A binder at this site on the ATLF-like domain-containing protein from Bacillota faced a mixed chemical problem. Across several helices and loops, acidic and basic side chains lay among aromatic and aliphatic ones, so an antibody Fv had to cover nonpolar surface without stranding charges or hydrogen-bonding groups. Nothing was tested at the bench: all structures and effects on binding came from computation.

Target sequence: MNRILKIHPPILYSLVDKGGKIKLITTNITGDPLYSHLKGKTPRGWEGTNLTWDDIPGIGGQTVLVRIGYSNSGKGHSSHNLELHETAHAIDSYVFDDISQSYEFIKIKEKEKKNLFGDNTYFDYNEEYFAEIFTMYYLNESTYKQLKENAPESFQFIKSLPNRI

Starting Fv: VH: EVQLVESGPGLVKPSETLSLTCTVSRFYVSEFSWTWIRQPPGKGLEWIGGIKNDGTTSYSSWAKSRVTISVDTSKNQFSLKLSSVTAADTAVYYCARLKSPRGLYGPYIKLWGQGTLVTVSS VL: DIQMTQSPSSLSASVGDRVTITCQSIKSFDSYGLGWYQQKPGKAPKLLIYEAKYLQSGVPSRFSGSGSGTDFTLTISSLQPEDFATYYCAGTHGDTIIVTFGQGTKVEIK

Numbering ran sequentially along each chain; H: and L: mark heavy- and light-chain residues, and target residues have no prefix. The starting Fv served as the initial running best.

Design 1 combined H:S58D, H:G103F and H:L104Q, and predicted affinity was lower than for the running best. In CDR-H3, H:Leu104 had rested against Trp53 and Ile59, whereas H:Gly103 and H:Ser58 (CDR-H2) had no persistent contacts. The variant could not be placed reliably on the target, which left the cause unresolved.

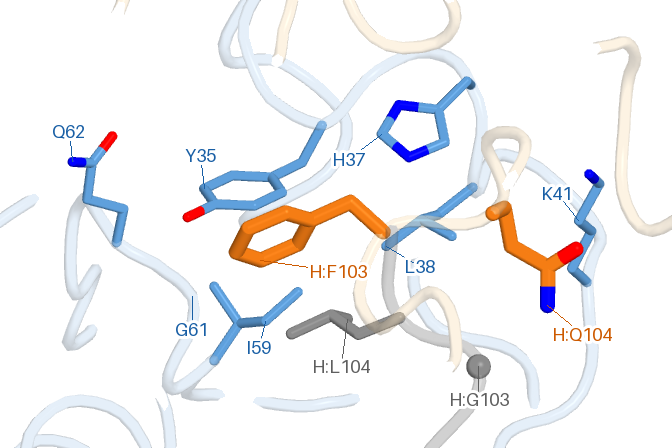
H:L104Q and H:G103F overlaid on the earlier pose near Tyr35, His37 and Ile59, with old side chains gray, new ones orange and target residues blue. In every panel, a dashed line is a polar contact in that particular model; some don't hold up in repeat predictions, and the text doesn't count them.

With H:K110R and L:Y50F, design 2 was a far poorer predicted binder. H:Lys110 in CDR-H3 had formed a salt bridge with Asp97, and the framework residue L:Tyr50 had hydrogen-bonded to Gln62 while lying against it and Tyr94. Arginine kept the charge, but phenylalanine lacked the hydroxyl, a possible cost in this arrangement. No dependable pose emerged to check that.

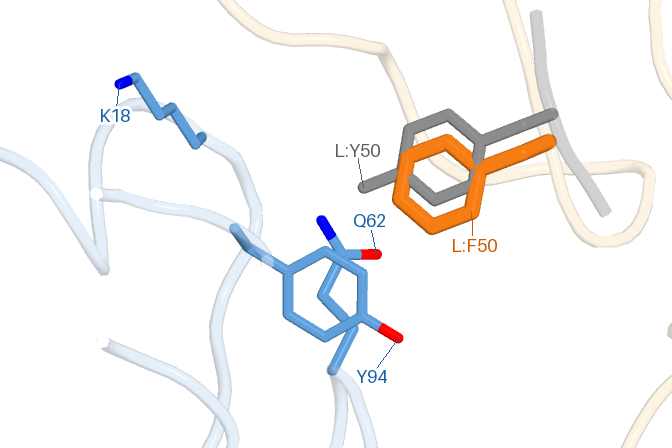
L:Y50F beside Lys18, Gln62 and Tyr94.

Design 3 carried H:L104I and H:Y108L, both in CDR-H3, and predicted affinity decreased sharply. H:Leu104 had leaned on Trp53 and Ile59, and H:Tyr108 had only grazed Tyr94. Isoleucine branches closer to the backbone and may have fitted less well, but the binding geometry was too uncertain to blame either replacement.

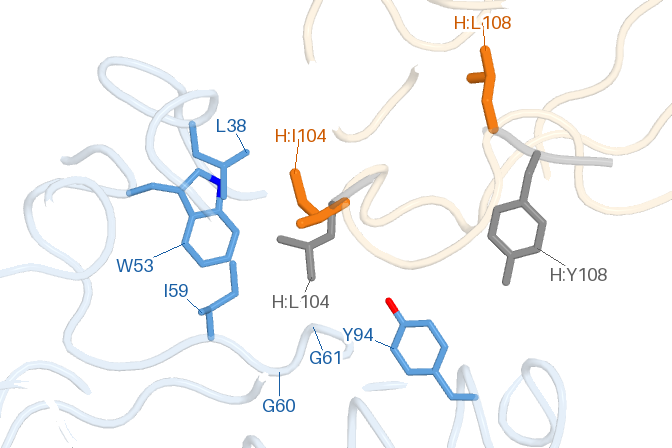
H:L104I and H:Y108L with Trp53, Ile59 and Tyr94.

In design 4, H:F32L, H:G103F and L:S31I were made together, and the modelled interface improved greatly. Where glycine had offered no side chain, H:Phe103 nestled against Tyr35, Trp53, Ile59, Gly60 and Gly61, and its backbone hydrogen-bonded to His37. The pose shifted: H:Leu104 moved from Trp53 and Ile59 to Tyr35, while H:Arg102 left Glu127, met Ser93 and made a backbone hydrogen bond to Tyr94. In CDR-H1, H:Leu32 kept the Gln101 contact but lost Asp98; position L:31 had no lasting contact before or after.

An aromatic ring filling a largely nonpolar patch was the likeliest explanation, although it was not isolated, and the same replacement had not sufficed in design 1. All three replacements were carried forward in the new running best.

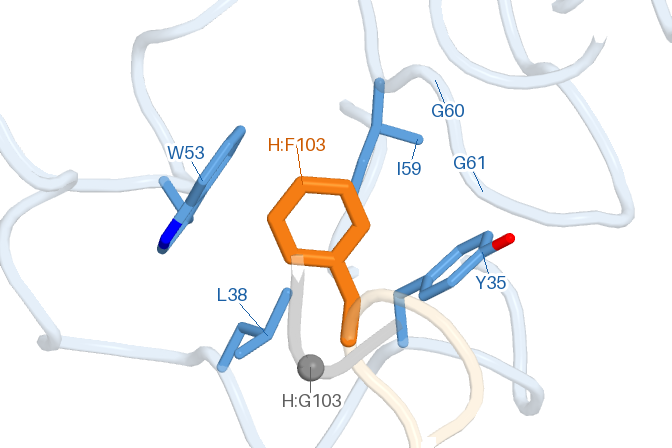
H:G103F among Tyr35, Trp53, Ile59, Gly60 and Gly61, with the old binder superimposed on the new pose.

Design 5 introduced H:F27S and L:E51I, and predicted affinity was much lower. The H:Phe27 ring in CDR-H1 had covered Gln101 and Ser102, while L:Glu51 in CDR-L2 had just brushed Gln62 and Tyr94. Serine could hardly cover the same surface, though that remained an inference because the complex was not modelled with confidence.

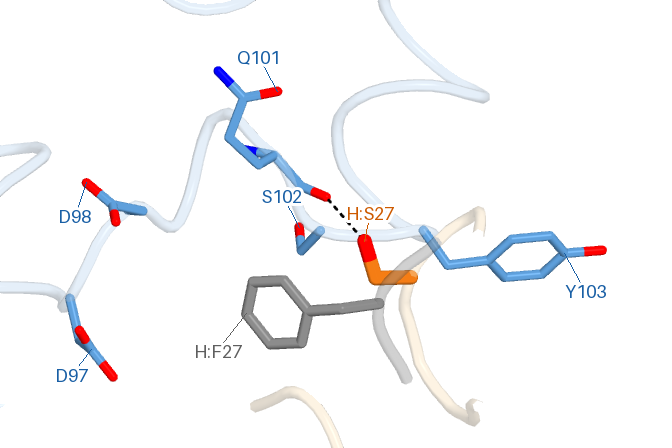
H:F27S next to Gln101 and Ser102.

The replacements H:S30T, H:F103G and H:L104Q made design 6 a poorer predicted binder. H:Gly103 retained the backbone bond to His37 but gave up all the ring's packing, probably the main cost. H:Gln104 only skimmed Leu34, Tyr35 and His37, and position H:30 stayed out of steady contact. H:Arg102 also lost its hydrogen bonds to Gly60 and Tyr94 and approached the like-charged Arg44.

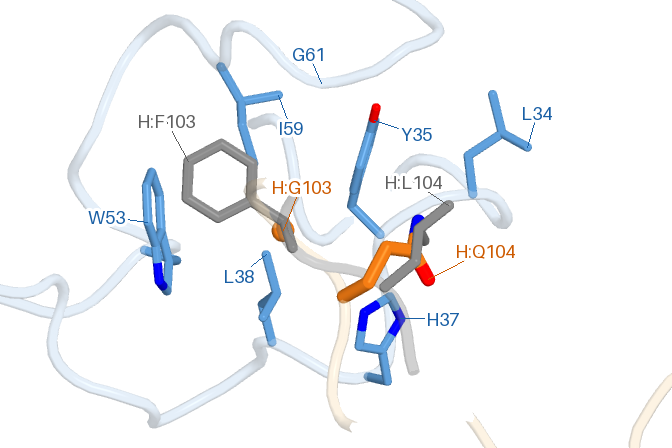
H:F103G and H:L104Q near Leu34, Tyr35, Trp53 and Ile59.

For design 7, which paired H:F27P with H:Y105A, the modelled interface deteriorated severely. The replacements removed the rings that had lain against Gln101 and Ser102 (H:Phe27) and His37 (H:Tyr105), and proline may also have distorted CDR-H1. Without a trustworthy pose, their effects could not be separated.

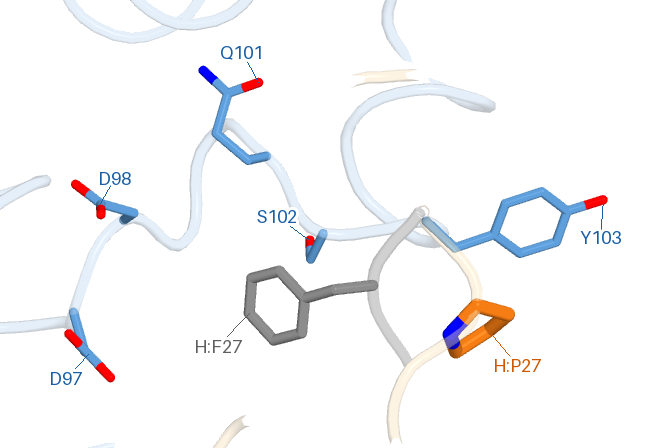
H:F27P beside Gln101, Ser102 and Tyr103.

Design 8 brought together H:E31L and H:L104Q, and predicted affinity increased. H:Glu31 in CDR-H1 had touched Ile106 and hydrogen-bonded to Asn126; leucine settled against Gln101 instead. H:Gln104 preserved the Tyr35 contact, L:Glu51 gained a hydrogen bond to Gln62, and H:Phe103 lost touch with Gly61. Removing a carboxylate from a region with several target acids may have helped, but neither replacement was tried alone. This became the running best.

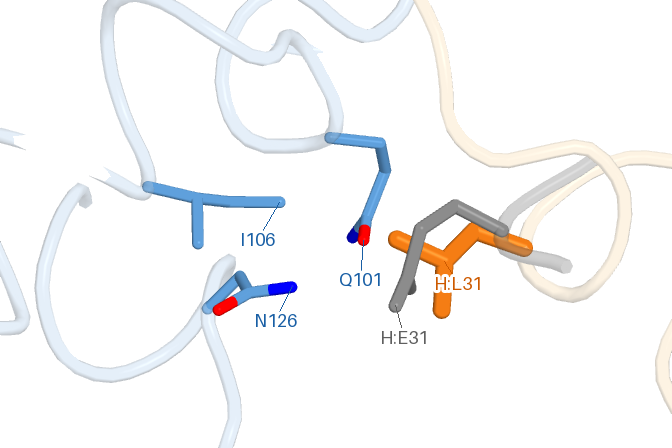
H:E31L with Gln101, Ile106 and Asn126.

Design 9, with H:Y105P and L:Y50F, was a better predicted binder. H:Pro105 gave up the tyrosine's contact with His37, yet H:Phe103 regained Gly61 and H:Gln104 hydrogen-bonded to the Leu34 backbone, suggesting that proline favored a useful CDR-H3 shape. L:Phe50 exchanged a hydrogen bond to the Lys18 backbone for packing against that residue. Its surroundings had changed since design 2, which may explain why the hydroxyl now seemed dispensable. Both replacements entered the running best.

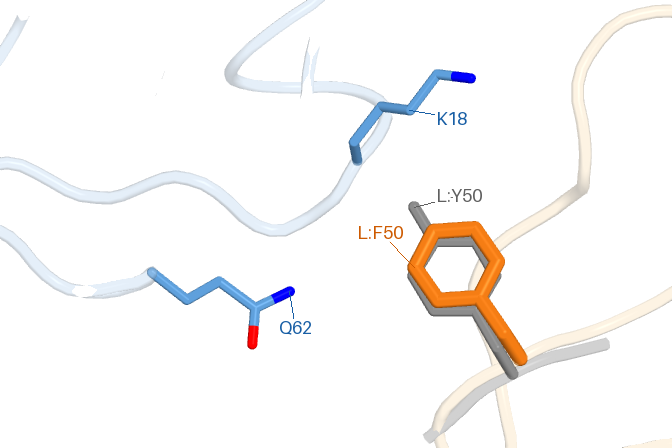
L:Y50F near Lys18 and Gln62.

When design 10 added H:P101N and L:Y54D, predicted affinity decreased steeply. H:Asn101 in CDR-H3 sat more firmly against Tyr94 than proline had, and both new residues hydrogen-bonded to Gln62. However, the L:Tyr54 ring in CDR-L2 no longer covered Lys18 and Gly19, L:Phe50 left Lys18, L:Glu51 lost its Gln62 bond, and H:Arg102 lost its packing on Tyr94. The new polar contacts apparently did not repay those losses.

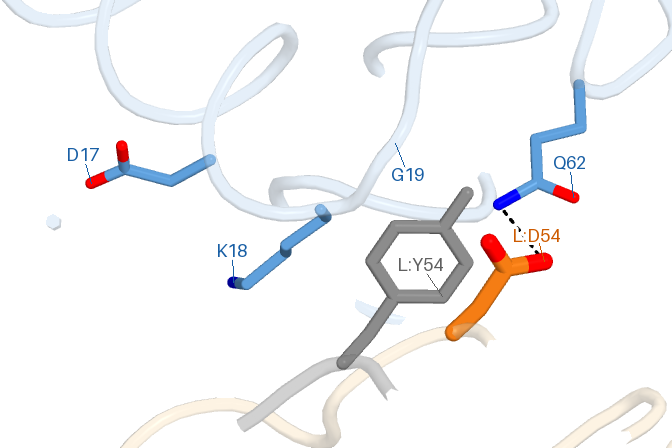
L:Y54D with Asp17, Lys18, Gly19 and Gln62.

Design 11 contained H:S100K, H:K110R and L:F50Y, and its predicted affinity was lower. H:Arg110 maintained the Asp97 salt bridge, and H:Lys100, like the serine before it, found no stable partner. L:Tyr50 returned from packing on Lys18 to bonding with its backbone, while the bond from L:Glu51 to Gln62 disappeared. These modest changes did not clearly explain the decline.

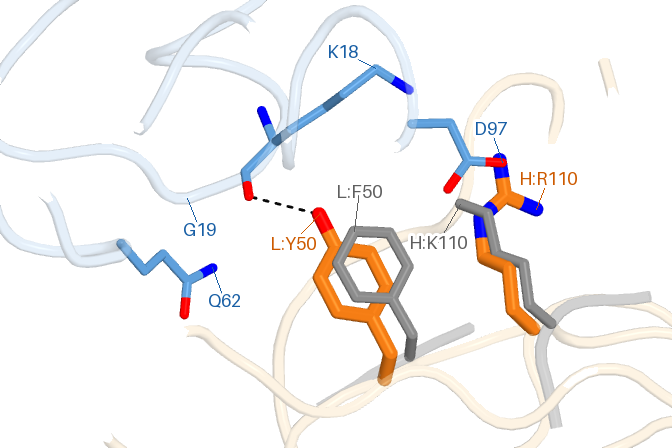
L:F50Y and H:K110R with Lys18, Gln62 and Asp97.

After H:Y28M and H:R97K in design 12, the modelled interface deteriorated. H:Met28 in CDR-H1 still lay against Tyr103 and Ile106. In CDR-H3, H:Arg97 had bridged Asp97 and Asp98, but lysine reached only Asp97, and H:Lys99 and H:Lys110 both lost their salt bridges to that residue. Arginine's broad guanidinium group may have organized this charged cluster, although losing the H:Tyr28 ring could also have mattered.

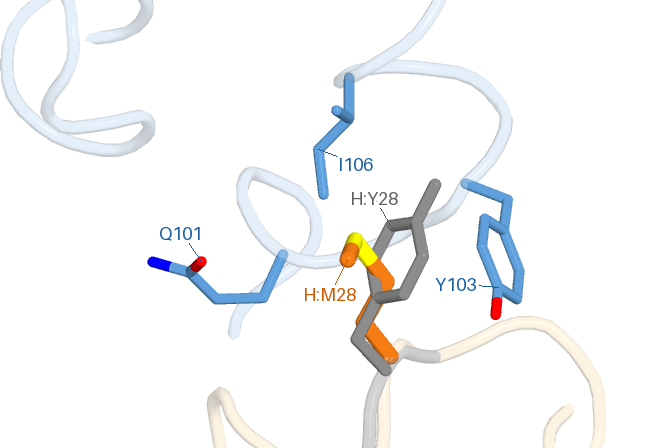
H:Y28M against Tyr103 and Ile106.

Design 13 tried H:Y28R with H:F103V, and predicted affinity was far lower. H:Arg28 kept the Tyr103 and Ile106 contacts and added a salt bridge to Glu110. H:Val103 still touched Tyr35, Trp53 and Ile59 but no longer reached Gly60 or Gly61. H:Arg102 lost its Gly60 and Tyr94 bonds and paired with Glu128, close to Arg44. The resemblance to design 6 suggested that the H:Phe103 ring helped position its neighbor.

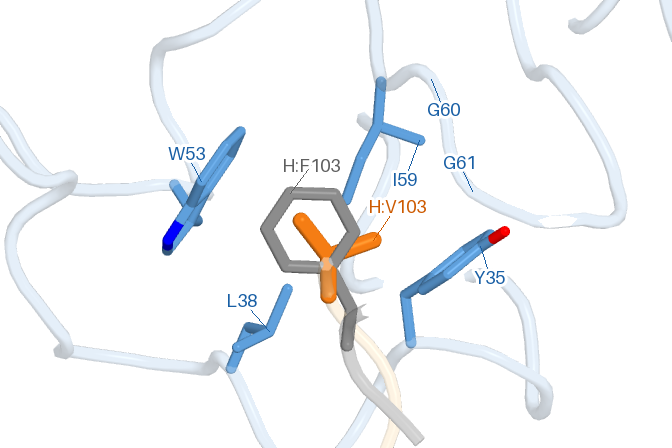
H:F103V among Tyr35, Trp53, Ile59, Gly60 and Gly61.

H:F103L and L:S57V left design 14 a much poorer predicted binder. H:Leu103 held Trp53, Ile59 and the His37 backbone bond but lost Tyr35, Gly60 and Gly61, and H:Gln104 released Leu34. In CDR-L2, valine could not reproduce the hydrogen bond from L:Ser57 to Lys18. Hydrophobicity alone seemed insufficient at H:103, though the light-chain loss may have contributed.

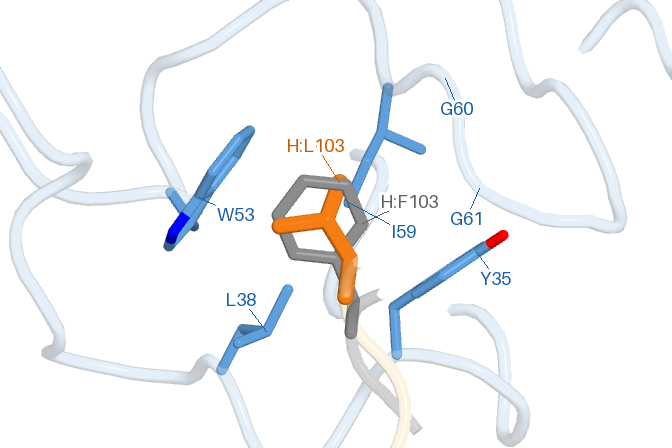
H:F103L with Tyr35, Trp53, Ile59, Gly60 and Gly61.

In design 15, the replacements were H:F103G and H:Q104G, and the modelled interface deteriorated greatly. H:Gly103 kept only the backbone bond to His37, and H:Gly104 lost the bond to Leu34, merely brushing His37. H:Arg102 again gave up its Gly60 and Tyr94 bonds and neared Arg44. Adjacent glycines probably loosened the loop as well as vacating the patch.

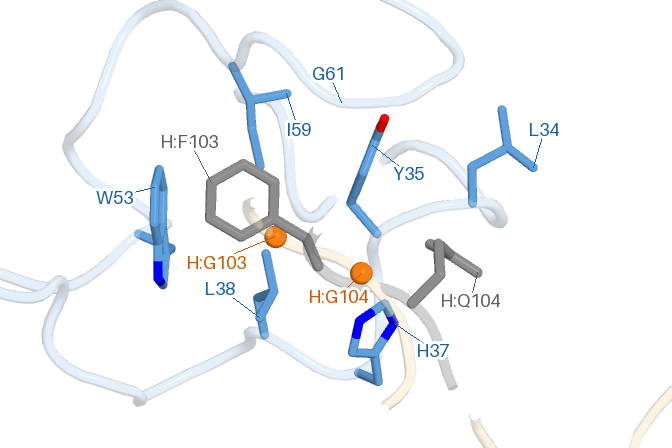
H:F103G and H:Q104G near Leu34, Tyr35, His37 and Trp53.

The best overall was design 9, with a confidently modelled interface and far higher predicted affinity than the starting Fv. It carried H:E31L, H:F32L, H:G103F, H:L104Q, H:Y105P, L:S31I and L:Y50F.

Final Fv: VH: EVQLVESGPGLVKPSETLSLTCTVSRFYVSLLSWTWIRQPPGKGLEWIGGIKNDGTTSYSSWAKSRVTISVDTSKNQFSLKLSSVTAADTAVYYCARLKSPRFQPGPYIKLWGQGTLVTVSS VL: DIQMTQSPSSLSASVGDRVTITCQSIKSFDIYGLGWYQQKPGKAPKLLIFEAKYLQSGVPSRFSGSGSGTDFTLTISSLQPEDFATYYCAGTHGDTIIVTFGQGTKVEIK

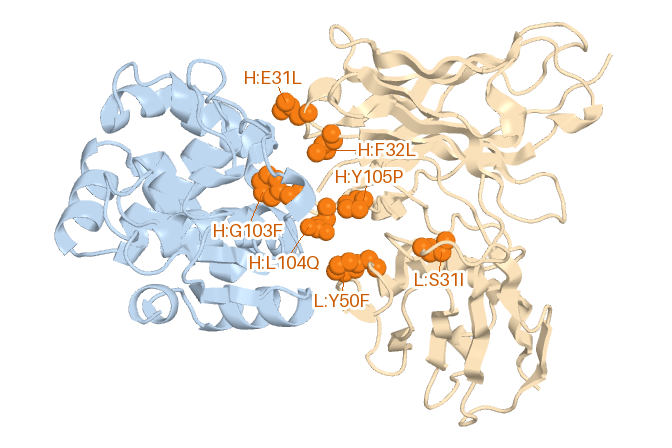
The whole final complex, with the target pale blue, the binder pale orange and side chains that differ from the start as orange spheres.

The predictions favored, most consistently, a broad aromatic side chain at H:103 spanning Tyr35, Trp53, Ile59, Gly60 and Gly61. Around it, the preferred loop had H:Arg102 bonded to Gly60 and Tyr94, H:Gln104 bonded to the Leu34 backbone, and proline at H:105. Asp97 and Asp98 were best met by positive charges from H:Arg97, H:Lys99 and H:Lys110. The stretch from Gln101 to Ile106 suited the rings of H:Phe27 and H:Tyr28, together with nonpolar H:Leu31. On the light chain, the favored arrangement placed L:Phe50 and L:Tyr54 against Lys18, with hydrogen bonds from L:Ser57 to Lys18 and from L:Glu51 to Gln62.

The predictions argued against glycine or aliphatic residues at H:103, removing the H:27 ring, lysine at H:97, and trading aromatic packing for an extra hydrogen bond or salt bridge. Because every design changed several residues at once, these preferences were firmer as a set than for any single position.